Interviewer: The target is ribonuclease H from an unclassified archaeon: MRLMDLIINTDGASRGNPGLAGIGAVISNSKGELVGKICKFLGKATNNQAEYEAIIAGLKAARKLTNSKIIVRSDSELVVRQLRGDYSVNNPILKTLHNNVKMLEKCFKEVIYEHIRRDLNELADELANKGIDDECSG

The starting nanobody, numbered sequentially rather than by an antibody scheme, is: QVQLQESGGGLVQPGGSLRLSCAASGSTSNILIMGWYRQAPGKQRELVAAIFRSGSADYADSVKGRFTISRDNAKNTVYLQMNSLKPEDTAVYYCTALDEIKIEFYWGQGTQVTVSS

Computed backbone of the complex, before any changes:
Amino acid sequence: MRLMDLIINTDGASRGNPGLAGIGAVISNSKGELVGKICKFLGKATNNQAEYEAIIAGLKAARKLTNSKIIVRSDSELVVRQLRGDYSVNNPILKTLHNNVKMLEKCFKEVIYEHIRRDLNELADELANKGIDDECSG
Amino acid sequence: QVQLQESGGGLVQPGGSLRLSCAASGSTSNILIMGWYRQAPGKQRELVAAIFRSGSADYADSVKGRFTISRDNAKNTVYLQMNSLKPEDTAVYYCTALDEIKIEFYWGQGTQVTVSS
């Protein structure tokens, strides 16, 4: 185990549904200290696809850092409830993404999904929009 | 790329002290965390201490109160002051750095610390 428990704030952004899309994620420790940031262009995707892709990217990065507990925070209530098992996933593309998240969960002792307000997710949102604008390096 | 250069290892008697240094060079602008891991023969590599750019530090329980990590951000250098050394501290000590953008650890070549009578 390289680091301790991590918190991942994620956001997916799309300009159109579908449209040009990007993802952002902020990885922090349990003390709230920054550990890493993710910013990536997705090409064309729907809003829900981008939200799932942000979580996938966050978990892939986190598995390089820890095998312990992960708290994933998202402002997408739909995606959080689907990952908690409260809602069915019937869309075939989202079902594939949901399955990818479930496979990634196996890399950790525990993964918890929390819905948070958008105004508590501002840095992840900023990174997602920078991904669309190809400004991740700036 | 980031290169890490460790120094300061050696042989010391129980109760003695050593100070390890590690300088980072190359593309260092995104290094957020620097730290030290150690690996004793036949054991897994374990965290010893880590320090964030802010100066906030974390320690393994086995070294709390005996080891102090510090960081000179201007020199991109991390130090580990090791006091009250015990035979159980004998290991290869590896410097590490975490790039906050690539989210990958860089590793030094390691420096041997031996605590023996």

Designer: Every structure here is predicted, and every binding outcome is computed from those structures rather than measured.

Interviewer: Does F52M in the binder give stronger binding than the starting design?

Designer: No, predicted binding weakens. F52, in CDR2, rests against target E33, whereas the methionine candidate has no reliable placement on the target. A flexible chain may be a poor substitute for a flat ring here.

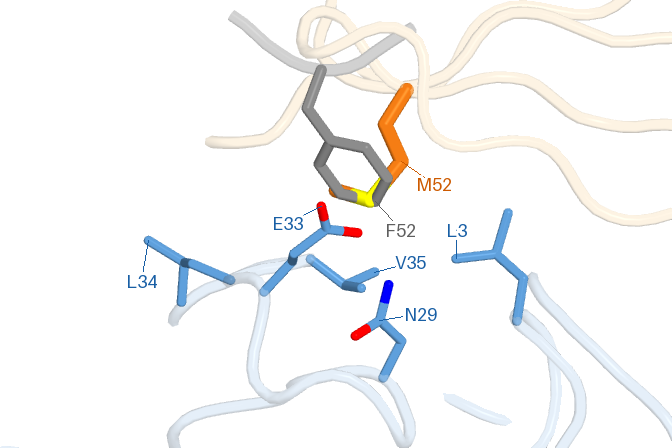
F52M is shown with the old side chain in gray, the new one in orange, and target L3, N29, E33, L34 and V35 in blue. Dashes in these pictures mark polar contacts in a single prediction; a bond that most other predictions lack is treated as absent in the text.

Interviewer: Is I101V expected to keep, gain or lose binding?

Designer: It is likely to lose binding. I101, in CDR3, only grazes target K37, and with valine the modelled complex becomes uncertain. Shortening a side chain that scarcely reaches the target may remove what little support it gives.

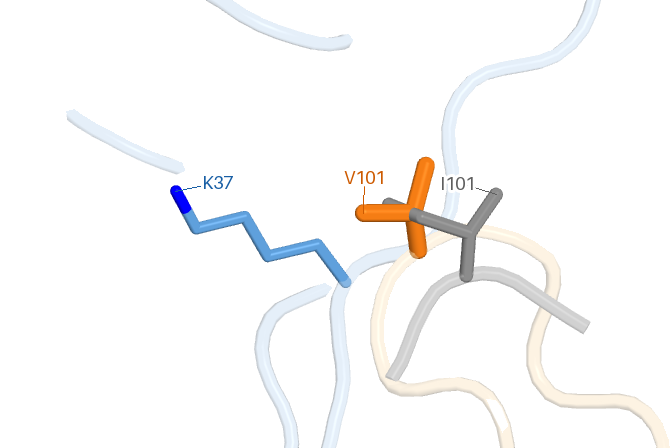
I101V is shown beside target K37.

Interviewer: Does F52L hurt binding?

Designer: Yes, it is predicted to hurt. Phenylalanine's contact with target E33 gives way to no dependable binding arrangement. Leucine and methionine are both hydrophobic, so I infer that this position needs something more, perhaps an aromatic face.

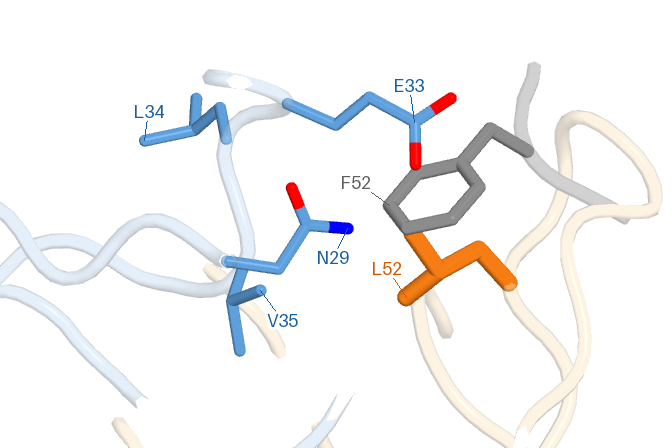
F52L appears with target N29, E33, L34 and V35.

Interviewer: Does I103H bring about stronger binding?

Designer: No, computed binding weakens. I103, in CDR3, sits against target G36, I38, A61 and L65, a nonpolar patch where a strand meets a helix. The histidine candidate cannot be placed with confidence, possibly because a polar ring suits that patch poorly.

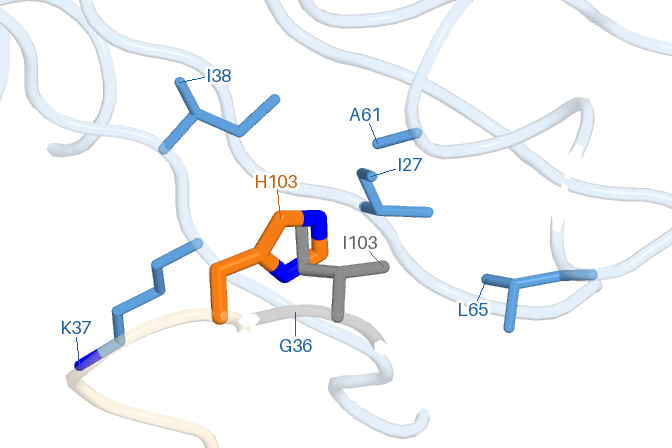
I103H is drawn among target I27, G36, K37, I38, A61 and L65.

Interviewer: Should E100D keep, gain or lose binding?

Designer: It is expected to lose binding. E100, in CDR3, forms a backbone-to-backbone hydrogen bond with target K37, and no convincing complex emerges with aspartate. Since aspartate retains both the charge and the backbone groups, that contact does not explain the loss.

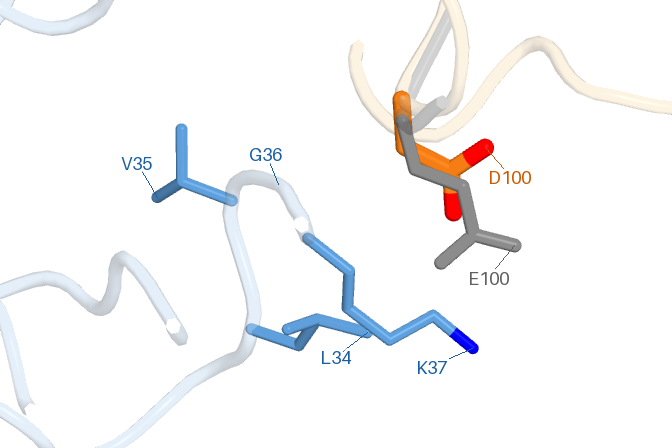
E100D is shown alongside target L34, V35, G36 and K37.

Interviewer: Does L98F harm binding?

Designer: Yes, the prediction is weaker binding. L98, in CDR3, leans on L65 in the target helix, while phenylalanine leaves the binder's position uncertain. The larger, stiffer ring may fit badly where the two leucines meet.

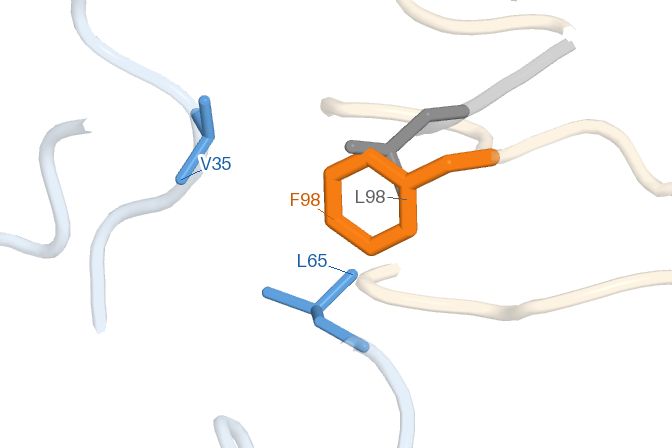
L98F appears with target V35 and L65.

Interviewer: Does F105Y strengthen binding?

Designer: No, modelled binding weakens. F105, in CDR3, lies against target L3 and L65, and the tyrosine candidate finds no reliable fit. Its added hydroxyl may be costly to bury beside those leucines. The starting sequence remains the best design so far.

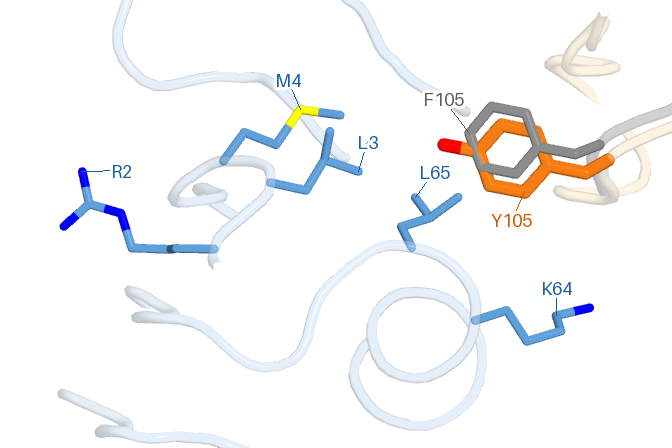
F105Y is drawn with target R2, L3, M4, K64 and L65.

Interviewer: Is I101W likely to keep, gain or lose binding?

Designer: It is likely to gain a great deal. Where isoleucine merely brushes target K37, tryptophan presses against K37, L127 and S137. Elsewhere, binder E100 gains a salt bridge with target K37, and the backbone of binder K102 gains a hydrogen bond to target K64. The broad indole ring seems to span a gap and may steady the loop. This candidate becomes the best design so far.

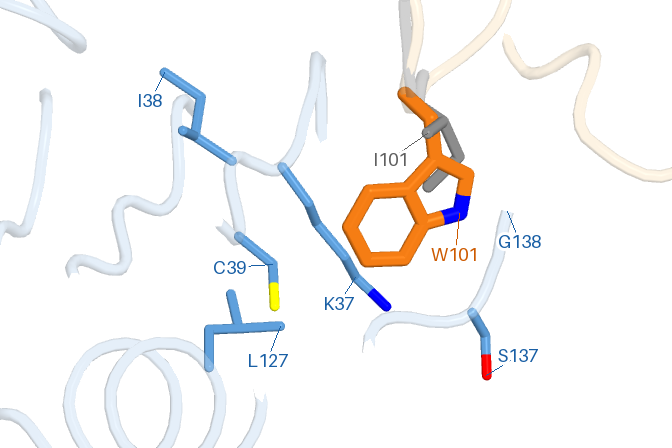
I101W is shown with target K37, I38, C39, L127, S137 and G138.

Interviewer: Starting from that design, does W101Y hurt binding?

Designer: Yes, it hurts predicted binding. Tyrosine keeps the contact with target K37 but loses L127 and S137, suggesting that a single ring covers too little of this surface. The binder's framework residue Y37 also loses a hydrogen bond to the backbone of target M1. W101 stays.

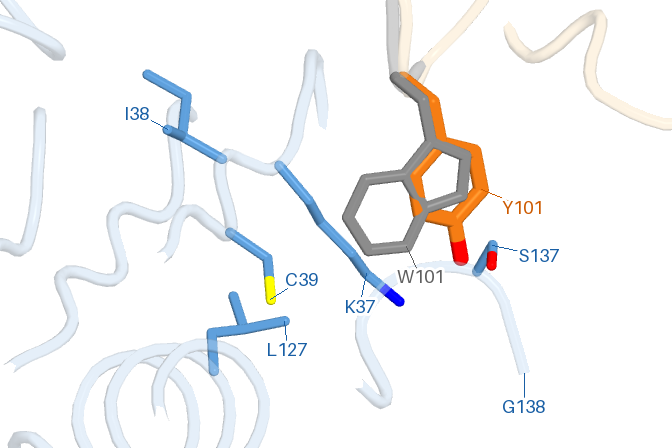
W101Y appears with target K37, I38, C39, L127, S137 and G138.

Interviewer: Does I103V give stronger binding than the best design so far?

Designer: No, predicted binding about matches it. Valine loses target I38 but retains G36, A61, L65 and the hydrogen bond from its own backbone to target K64. Binder E104 gains a salt bridge with that lysine, while binder Y37 loses its bond to target M1. These changes may offset one another, and I103 is retained.

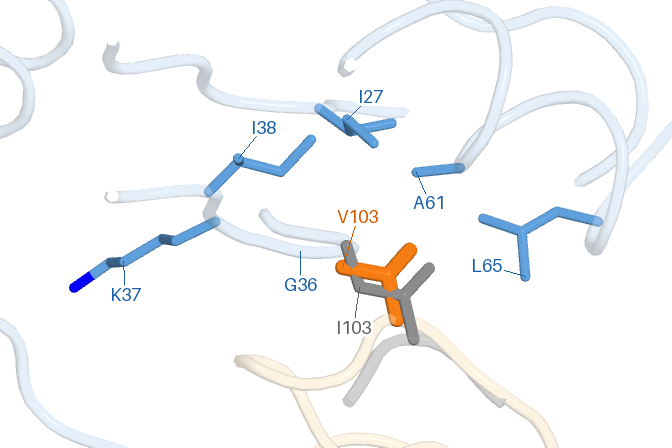
I103V is drawn among target I27, G36, K37, I38, A61 and L65.

Interviewer: Would T96M keep, gain or lose binding?

Designer: It is likely to keep it. T96, at the base of CDR3, hardly reaches target M1, and methionine makes no consistent target contact. Binder W101 loses its contact with target S137 at little apparent cost. Position 96 looks peripheral, and the replacement is not carried forward.

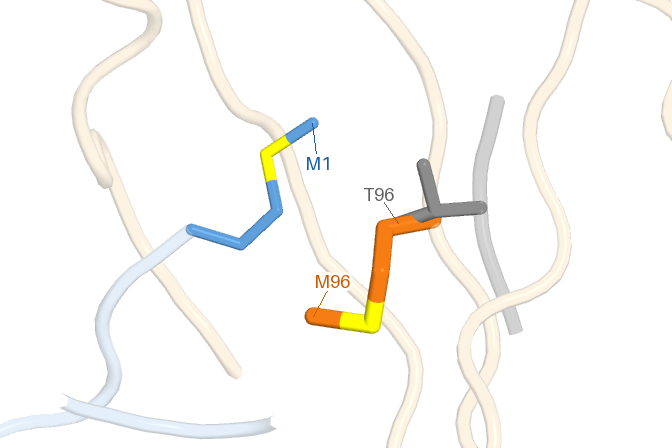
T96M is shown near target M1.

Interviewer: Does I103L impair binding?

Designer: No, computed binding is essentially unchanged. Leucine keeps target G36, I38 and the bond to K64, but gives up A61 and L65. Target V35 gains contact with binder F52 and loses it with binder L32, while binder Y37 and K102 lose their hydrogen bonds to the target. The contacts do not make clear why these losses cost so little, though the patch seems to accept several branched aliphatic shapes. I103 stays.

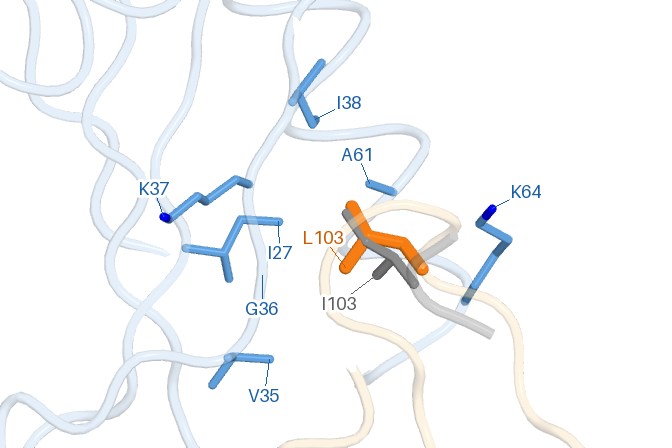
I103L appears with target I27, V35, G36, K37, I38, A61 and K64.

Interviewer: Does E100V lead to stronger binding?

Designer: Yes, stronger binding is predicted. Valine gives up the salt bridge with target K37 but preserves the backbone hydrogen bond, and settles against target L34, V35 and G36. Binder F52 again replaces binder L32 against target V35, and binder Y37 loses its bond to target M1. Valine favors extended backbones and offers a compact nonpolar surface, which may serve better than a charge along this strand. E100V joins I101W in the best design so far.

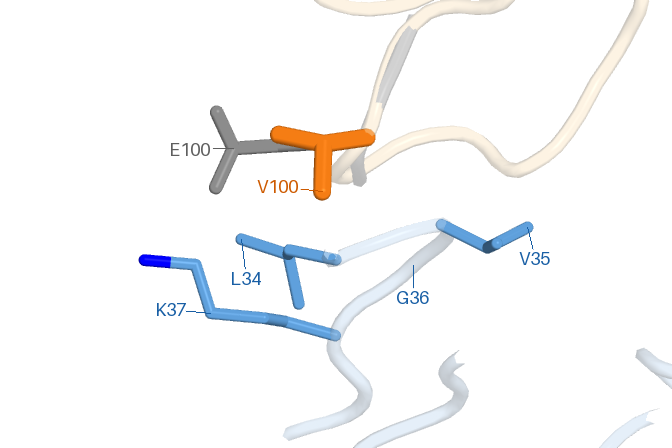
E100V is drawn alongside target L34, V35, G36 and K37.

Interviewer: Is I103Y expected to keep, gain or lose binding?

Designer: It is expected to lose heavily. Tyrosine still touches target G36, I38 and A61, and adds contact with K37 and a hydrogen bond to its backbone. However, the contact with target L65 and the bond to K64 disappear. Leucine also loses L65 without harm, so I suspect the bulky ring displaces the binder's backbone from its bond to the helix. The replacement is dropped.

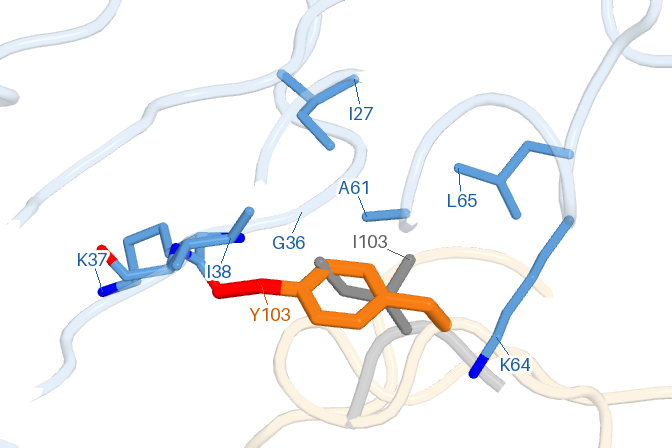
I103Y is shown among target I27, G36, K37, I38, A61, K64 and L65.

Interviewer: Does L32N hurt binding?

Designer: No, it helps predicted binding greatly. L32, in CDR1, rests on target L34, whereas asparagine forms a hydrogen bond to that residue's backbone. Even a hydrophobic residue has polar backbone groups, and a short amide seems well placed to satisfy one in this target loop. L32N is carried forward with E100V+I101W.

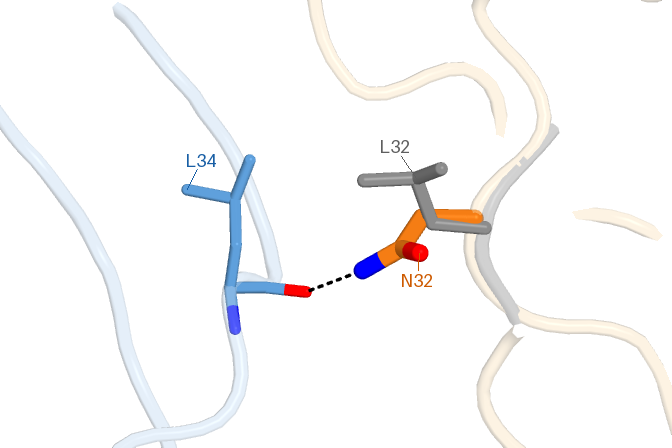
L32N appears beside target L34.

Interviewer: Does F52W improve on the best design so far?

Designer: No, modelled binding is about the same. In this design F52 touches target N29, E33 and V35. Tryptophan keeps the first two and trades V35 for a hydrogen bond to the backbone of target L34, while binder E104 gains contact with target K64. That fits a preference for aromatic rings, although the methionine and leucine results come from the starting design. F52 stays.

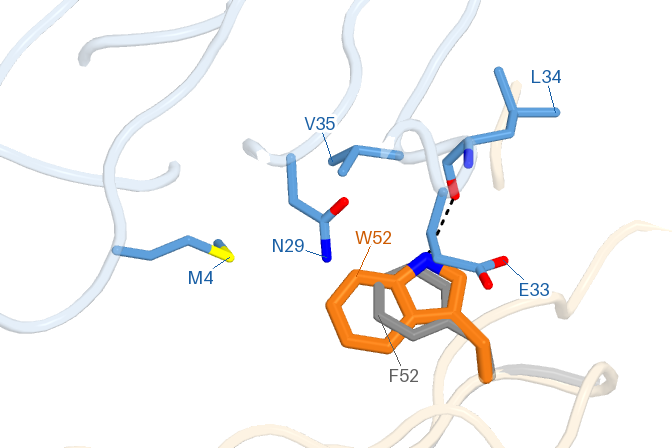
F52W is drawn with target M4, N29, E33, L34 and V35.

Interviewer: Which design comes out best overall?

Designer: It is L32N+E100V+I101W, with a confidently modelled interface and far better predicted binding than the start: QVQLQESGGGLVQPGGSLRLSCAASGSTSNINIMGWYRQAPGKQRELVAAIFRSGSADYADSVKGRFTISRDNAKNTVYLQMNSLKPEDTAVYYCTALDVWKIEFYWGQGTQVTVSS

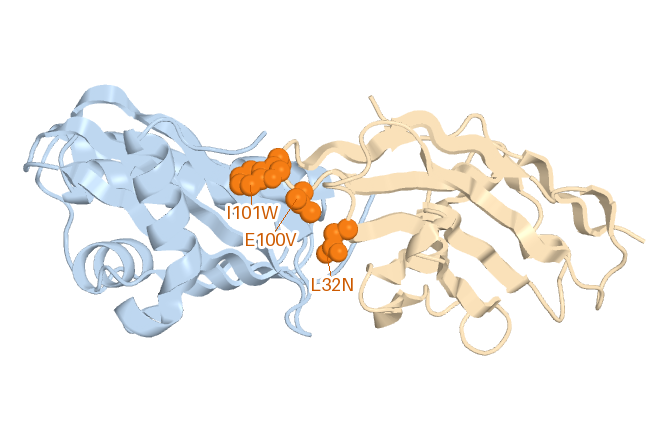
The whole final complex shows the target in pale blue, the binder in pale orange, and the side chains changed by L32N+E100V+I101W as orange spheres.

Interviewer: What does this target want from a binder?

Designer: The predictions favor a largely hydrophobic CDR3 surface laid against the target's strand and neighboring helix. On the binder, that means tryptophan at 101 to span target K37, L127, S137 and G138, valine at 100 with its backbone bonded to target K37, and a branched aliphatic residue at 103. Binder L98 and F105 cover target L65.

Around the target loop from N29 to L34, they favor asparagine at binder position 32 for a hydrogen bond to the target backbone, and an aromatic ring at 52. Binder S54 also bonds to target E33, and binder D58 pairs with target K31, though no replacement tests their importance.

The binder replacements predicted to cost binding, and so best avoided, are smaller side chains at 101, histidine or tyrosine at 103, and methionine or leucine at 52. Even the conservative-looking E100D, L98F and F105Y are disfavored, at least in the starting design.